Designing an Antibody Against a Streptomyces SpaA-like Domain

A protein surface that mixes exposed strands with charged loops poses a double problem: a binder must cover nonpolar side chains while finding partners for the charges and backbone groups beside them. Our target, a SpaA-like prealbumin fold domain-containing protein from Streptomyces, presents such a site.

The target sequence is: MTPTTGSLTLDKTDAKNGRPLAGAVFELWRESNDVPGLQTTGADPDTLTDAGCSTDGAGQCAFDDLPLGEYYLREIAVPEGYVLPANPVSGPFEVTEANSSEGVTVELSNKRGEPCKGKDCKDDTHKSTHA

The starting antibody Fv is: VH: EVQLVQSGAEVKKPGASVKVSCKASGYNIVFYYMYWVRQAPGQGLEWIGEILALEDIENFNEKFKSRATLTVDTSTSTAYLELSSLRSEDTAVYYCARGRSLDYWGQGTLVTVSS VL: DIQMTQSPSSLSASVGDRVTITCKASQNDDPAVAWFQQKPGKAPKGLIRSGDTLLSGVPSRFSGSGSGTDFTLTISSLQPEDFATYYCQQKYDGTITFGQGTKVEIK

The predicted pose of the binder on its target:
Amino acid sequence: MTPTTGSLTLDKTDAKNGRPLAGAVFELWRESNDVPGLQTTGADPDTLTDAGCSTDGAGQCAFDDLPLGEYYLREIAVPEGYVLPANPVSGPFEVTEANSSEGVTVELSNKRGEPCKGKDCKDDTHKSTHA
Amino acid sequence: EVQLVQSGAEVKKPGASVKVSCKASGYNIVFYYMYWVRQAPGQGLEWIGEILALEDIENFNEKFKSRATLTVDTSTSTAYLELSSLRSEDTAVYYCARGRSLDYWGQGTLVTVSS
Amino acid sequence: DIQMTQSPSSLSASVGDRVTITCKASQNDDPAVAWFQQKPGKAPKGLIRSGDTLLSGVPSRFSGSGSGTDFTLTISSLQPEDFATYYCQQKYDGTITFGQGTKVEIK
Repeated sequence: MTPTTGSLTLDKTDAKNGRPLAGAVFELWRESNDVPGLQTTGADPDTLTDAGCSTDGAGQCAFDDLPLGEYYLREIAVPEGYVLPANPVSGPFEVTEANSSEGVTVELSNKRGEPCKGKDCKDDTHKSTHA
Repeated sequence: EVQLVQSGAEVKKPGASVKVSCKASGYNIVFYYMYWVRQAPGQGLEWIGEILALEDIENFNEKFKSRATLTVDTSTSTAYLELSSLRSEDTAVYYCARGRSLDYWGQGTLVTVSS
Repeated sequence: DIQMTQSPSSLSASVGDRVTITCKASQNDDPAVAWFQQKPGKAPKGLIRSGDTLLSGVPSRFSGSGSGTDFTLTISSLQPEDFATYYCQQKYDGTITFGQGTKVEIK
């Protein structure tokens, strides 16, 4: 008997013009410690899957063959010109037997960075630490 | 199989309110934007607003912002549009549609506002 | 105001014709434009998203193009089932606007 699996698809867009946004990088985590929310550190964190993704030219990441359970998306890098959300974690997303054939689609967007203005402009003095 | 099934036709008097329902099946209503669009007889499409329960996002066409309320009941997988202070020019077919690509549409709900 | 200006308002064409419908966005920021088909008494049906991406189940005779402010829906060889009203749509800065519609009628 083959275990039922599902899928999760991320659609990523520019928050201003709605165009697909390529190059946004995500981790996929699975809830595994029964504590609400995503725990990425500590003695008993949730489970980082090996299914991380960078959004493609259509703004999509697809995660197939997912065991049933709860998942989180964590945005770890954004394309040049965009702002990493203050809360980069989305979820929980349930992958269930009921939704396994349709799959779960998640729609997210990134805001553009504001142009630097004024005398105290410190553009590029603090680089992102993402990999 | 994704479906959006809307409540039945309504007849209202000016000044009343209407609440149109949109029951979603085949997916989790929390994760997708739900859009509301209307079409007056013989006219084009007009956006009313949108709601995304996952992130508590609501955006409205400024024209409707003071009179429209959007909600999602996750326990029944049902989205609602409530439009208050109805006028005859609110007579239209009201549609719900899923997601930013508007890939699934409800069948429409005729709301007639007449004295 | 954020607007989509669609033209023509109507056209007559024969089966087999190439049909072109245009929309102009009020702002020059290359918005994601979608195209919809609507037949009388029916809900709209999506055709194109993000300017040029054909939705599942939509015939390949439909195509979308354009960038910046000018966007086009093309039907390469009109079929009897294509006589309908067509709408463009954009979502820009949180606001959704539709073009006024183009009625495509049999000649």

Every structure and every effect on binding here is a computer prediction, not a measurement. H: and L: mark the binder's heavy and light chains, numbered sequentially rather than by an antibody scheme; unprefixed residues are the target's. Each round modifies the parent, the best design so far.

Initially, the heavy chain lies against Phe93 and the strand from Val104 to Glu107, while the light chain meets Lys16 through Pro20 and reaches Arg112.

Round 1 changes H:tyrosine 32 to leucine in CDR-H1, and the variant is flagged as probably tighter than the parent. Tyrosine hydrogen-bonds to Thr105, whereas leucine simply packs against Thr105 and Glu107. Alongside it, H:Phe31 gains contact with Val106, and the backbones of H:Phe31 and H:Tyr33 bond to Glu107. The smaller side chain seems to let the loop settle against the strand. This becomes the parent.

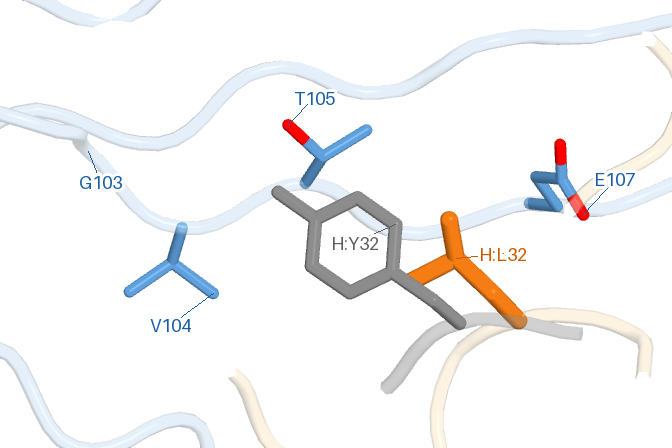
H:tyrosine 32 to leucine beside Thr105 and Glu107, with the old side chain gray, the new one orange and target residues blue. These views use one predicted model apiece and draw its polar contacts as dashes; the description keeps to bonds found in a majority of the models.

Round 2 examines L:aspartate 29 to leucine in CDR-L1, and the predicted result is a loss in binding. Aspartate makes a salt bridge with Arg112 and a backbone hydrogen bond to Asn17. Leucine only grazes Asn17, and its lack of charge plausibly explains the loss. The parent stays.

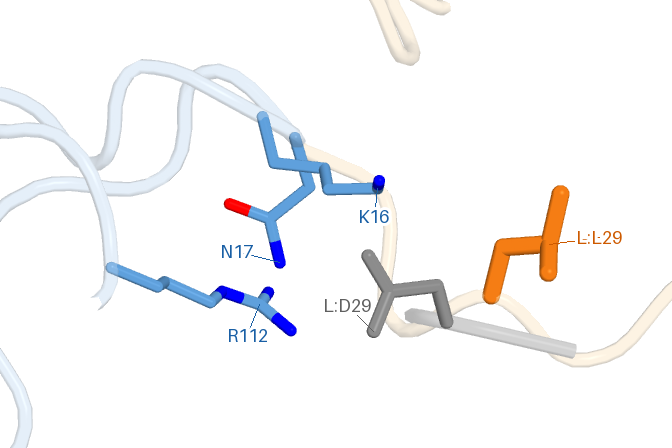
L:aspartate 29 to leucine near Asn17 and Arg112.

In round 3, H:glycine 99 to glutamine with L:aspartate 93 to lysine makes predicted binding much weaker. Glutamine adds a hydrogen bond to Asp11 and rests on Glu107, which glycine hardly reaches, but H:Arg100 loses its packing there. The new lysine keeps aspartate's contacts with Lys16 while bringing like charges together. Either replacement could be responsible, and both are dropped.

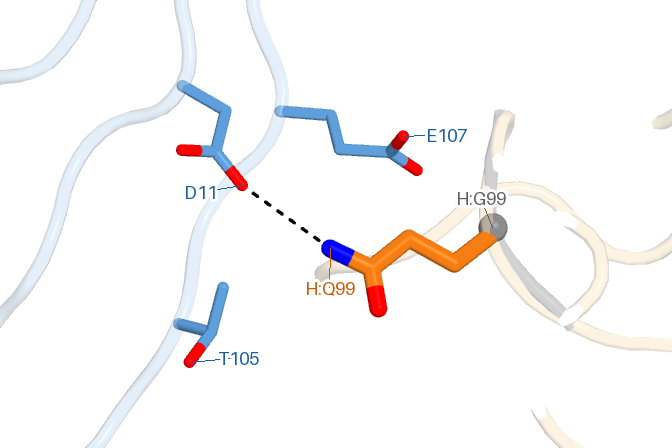
H:glycine 99 to glutamine with Asp11, Thr105 and Glu107.

Round 4 takes H:phenylalanine 31 to tyrosine and, put simply, the binder is expected to stick about as before. Both rings pack on Phe93 and Val104. Tyrosine gains hydrogen bonds to the backbone of Pro92 and Glu94 but gives up the Val106 contact and the backbone pairing with Glu107. The trade appears even, and phenylalanine stays.

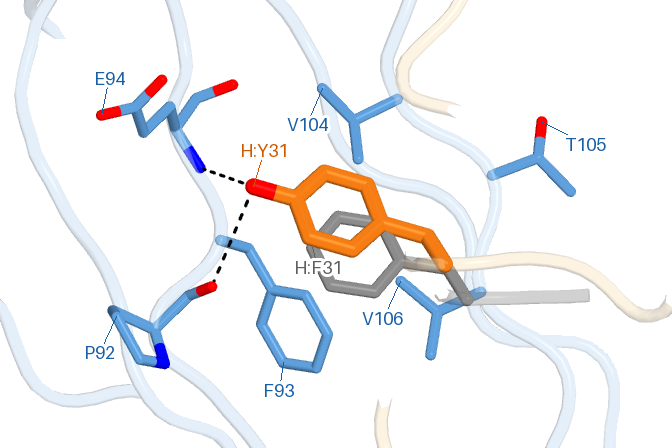
H:phenylalanine 31 to tyrosine among Pro92, Phe93, Glu94 and Val104.

Round 5, L:aspartate 93 to tyrosine in CDR-L3, is flagged as probably far looser than the parent. Both residues pack on Lys16 and pair with its backbone, so the contacts do not explain the drop. Removing a negative charge beside that lysine is a possible cause. Aspartate is retained.

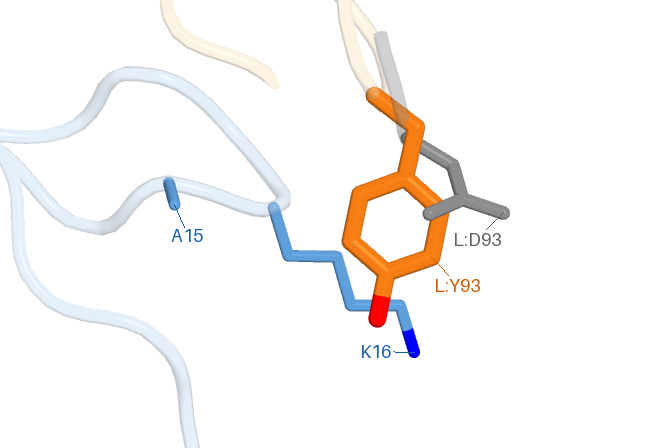
L:aspartate 93 to tyrosine beside Ala15 and Lys16.

Round 6 examines H:leucine 102 to methionine with L:lysine 91 to aspartate, and the computed result is a gain in binding. Neither residue at H:102 touches the target consistently, and both at L:91 merely brush Lys16, Asn17 and Gly18. An acid may suit this basic loop better, but the contacts show no cause and neither replacement is isolated. Both enter the parent.

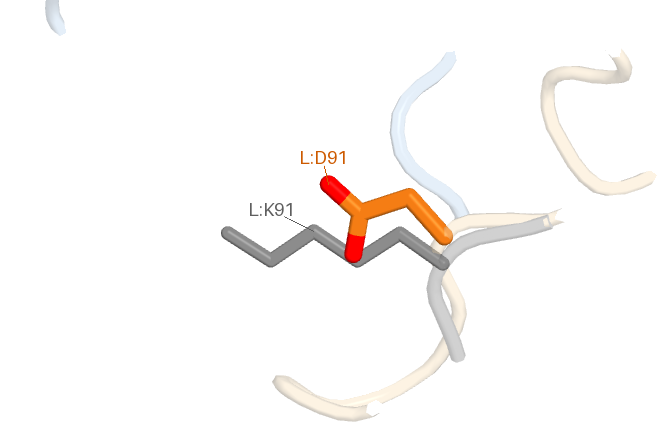
L:lysine 91 to aspartate, with no target residue close enough to be drawn.

In round 7, H:tyrosine 33 to lysine makes predicted binding much weaker. The backbone hydrogen bond to Glu107 survives, lysine forms no salt bridge, and L:Asp30 loses its bond to Asn17. These small shifts hardly account for the outcome; perhaps the ring supports the loop's shape. Tyrosine remains.

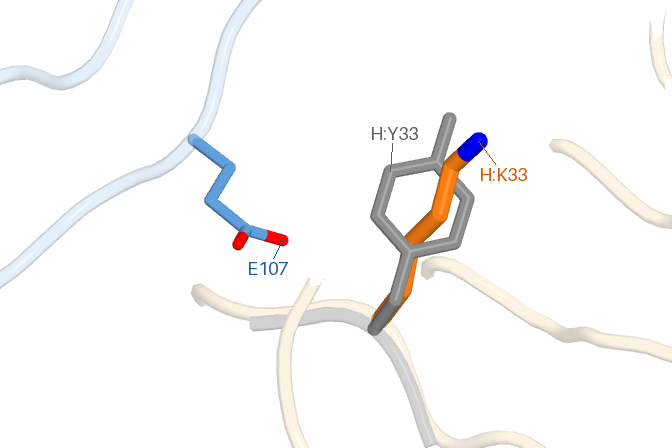
H:tyrosine 33 to lysine next to Glu107.

Round 8 takes H:arginine 100 to serine in CDR-H3, and the binder is expected to stick far less tightly. Arginine packs on Thr13 and Glu107, bonding to the latter through its own backbone. With serine, the complex cannot be placed reliably, so we have no new contacts to read. Serine may be too small to span the two strands. The parent stands.

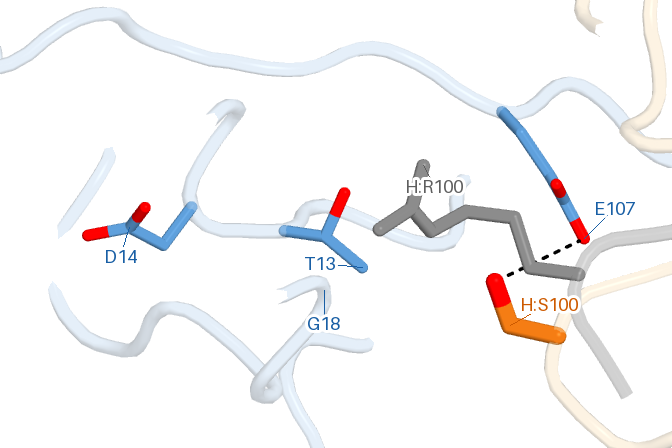
H:arginine 100 to serine with Thr13, Asp14, Gly18 and Glu107.

Round 9 pairs H:glutamate 55 to aspartate with L:glycine 51 to leucine, and binding is probably indistinguishable from the parent's. The shorter acid nearly loses contact with Leu108. Leucine packs on Arg19, which glycine only skims, but L:Ser50 loses its hydrogen bond to that arginine. These effects may cancel, and neither replacement is kept.

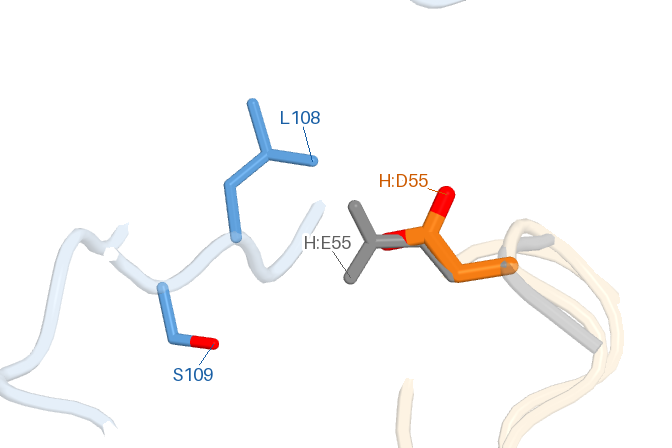
H:glutamate 55 to aspartate near Leu108 and Ser109.

Round 10 examines L:aspartate 29 to glutamate with L:aspartate 93 to tyrosine, and the predicted result is a loss in binding. Glutamate preserves the charge but neither the Arg112 salt bridge nor the Asn17 bond. Tyrosine adds packing on Asn17 but forfeits a salt bridge that L:Asp93 makes with Lys16 in this parent. L:Asp30 and L:Ala32 also lose bonds to Asn17, although the heavy chain gains contacts with Leu108 and Ser109. Since this tyrosine is unfavorable alone, we cannot assign the loss to glutamate. Both are discarded.

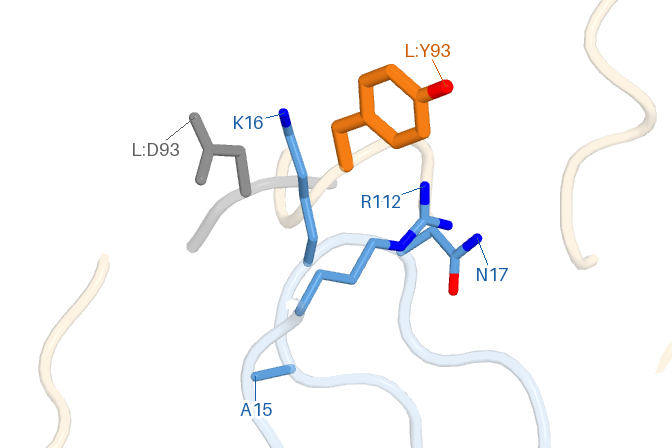
L:aspartate 93 to tyrosine with Lys16, Asn17 and Arg112.

In round 11, H:leucine 52 to histidine in CDR-H2 makes predicted binding stronger. Leucine scarcely reaches Glu107, while histidine packs on it and hydrogen-bonds to its backbone. H:Glu55 gains bonds to Ser109, and H:Arg100 trades its Glu107 packing for a bond to the Asp14 backbone. Satisfying the strand's polar groups apparently outweighs the bonds to Asn17 lost by L:Asp29 and L:Ala32. This becomes the parent.

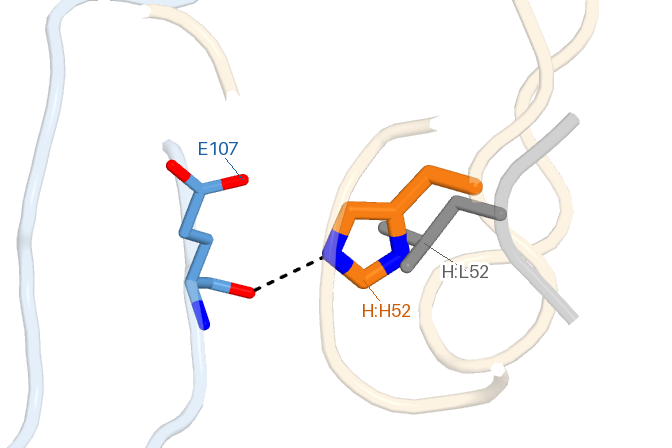
H:leucine 52 to histidine beside Glu107.

Round 12 combines H:arginine 100 to isoleucine with L:aspartate 91 to lysine, and the binder is expected to stick about as before. Isoleucine loses arginine's hydrogen bonds to Thr13 and Asp14, yet packs on Thr13 and Glu107 and keeps the backbone bond to Glu107. Lysine only brushes Asn17, where aspartate packs. Set beside serine, this suggests that bulk matters more than charge at H:100, though the paired replacement clouds the comparison. The parent is unchanged.

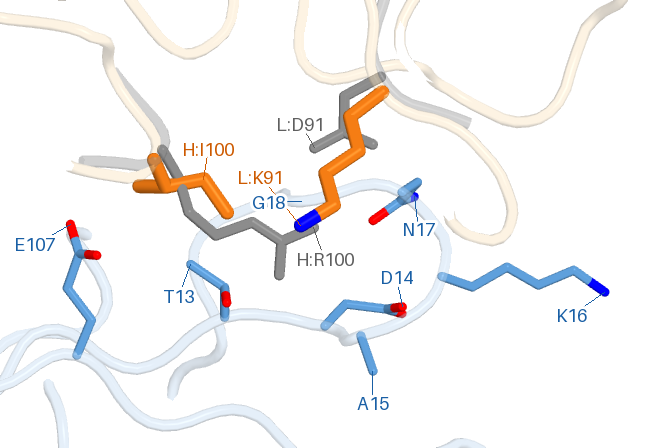
H:arginine 100 to isoleucine and L:aspartate 91 to lysine with Thr13, Asn17 and Glu107.

Round 13, H:phenylalanine 31 to valine, is flagged as probably far looser than the parent. Valine still touches Phe93 and Val106 and pairs with the Glu107 backbone, but misses Val104, and hydrogen bonds reshuffle elsewhere. Since tyrosine is tolerated and also reaches Val104, this patch seems to need a large ring. Phenylalanine stays.

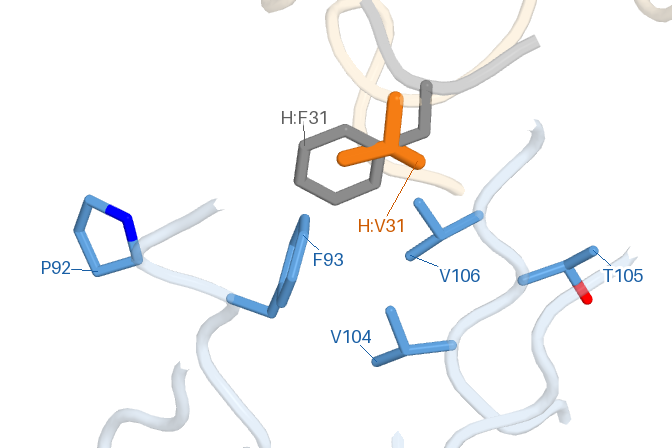
H:phenylalanine 31 to valine against Phe93, Val104 and Val106.

Round 14 examines L:proline 31 to tryptophan, and the predicted result is roughly equal binding. Proline just grazes Arg19, tryptophan finds no lasting contact, and L:Asp93 loses its packing on Lys16. The extra bulk apparently goes unused, so proline remains.

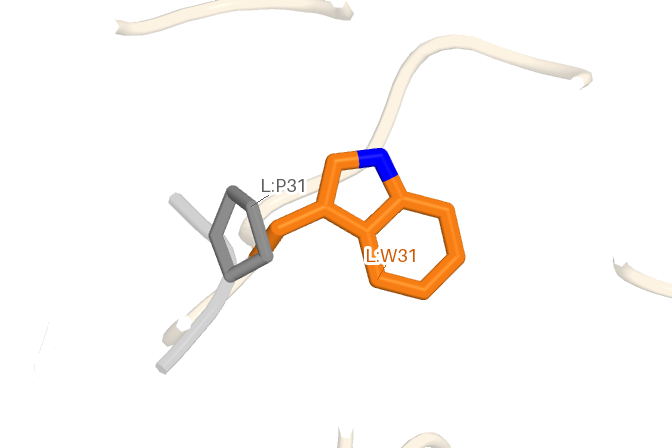
L:proline 31 to tryptophan, with no target residue near enough to be drawn.

The best design is the round 11 variant, carrying H:Leu32, H:His52, H:Met102 and L:Asp91. It is predicted to bind far better than the start, with a confidently modelled interface.

Its sequence is: VH: EVQLVQSGAEVKKPGASVKVSCKASGYNIVFLYMYWVRQAPGQGLEWIGEIHALEDIENFNEKFKSRATLTVDTSTSTAYLELSSLRSEDTAVYYCARGRSMDYWGQGTLVTVSS VL: DIQMTQSPSSLSASVGDRVTITCKASQNDDPAVAWFQQKPGKAPKGLIRSGDTLLSGVPSRFSGSGSGTDFTLTISSLQPEDFATYYCQQDYDGTITFGQGTKVEIK

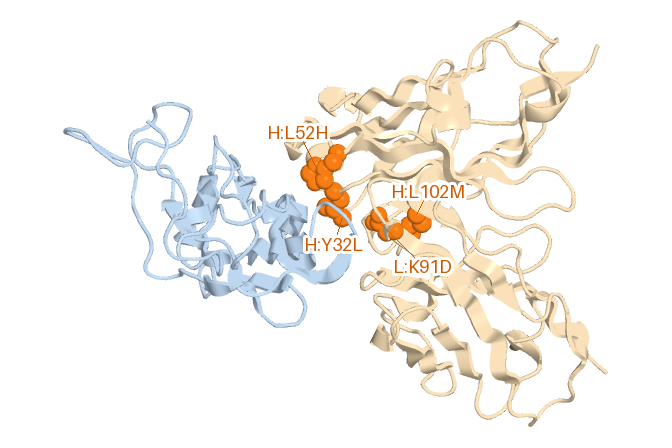
The final complex, with the target pale blue, the binder pale orange and side chains differing from the start as orange spheres.

For this target, the predictions favor a heavy chain fitted closely to the strand around Glu107. That means an aromatic ring at H:31 over Phe93 and Val104, leucine rather than tyrosine at H:32, tyrosine at H:33, a hydrogen-bonding histidine at H:52, and a sizable side chain at H:100 against Thr13. On the light chain, they favor aspartate at L:93 beside Lys16 and at L:29, although the latter's contacts fade in the final model. L:Asp30 pairs with Arg19 but is untested, and H:Met102 and L:Asp91 are supported only together. The predictions argue against shrinking H:31 or H:100, putting lysine at H:33, and removing the acids at L:29 or L:93.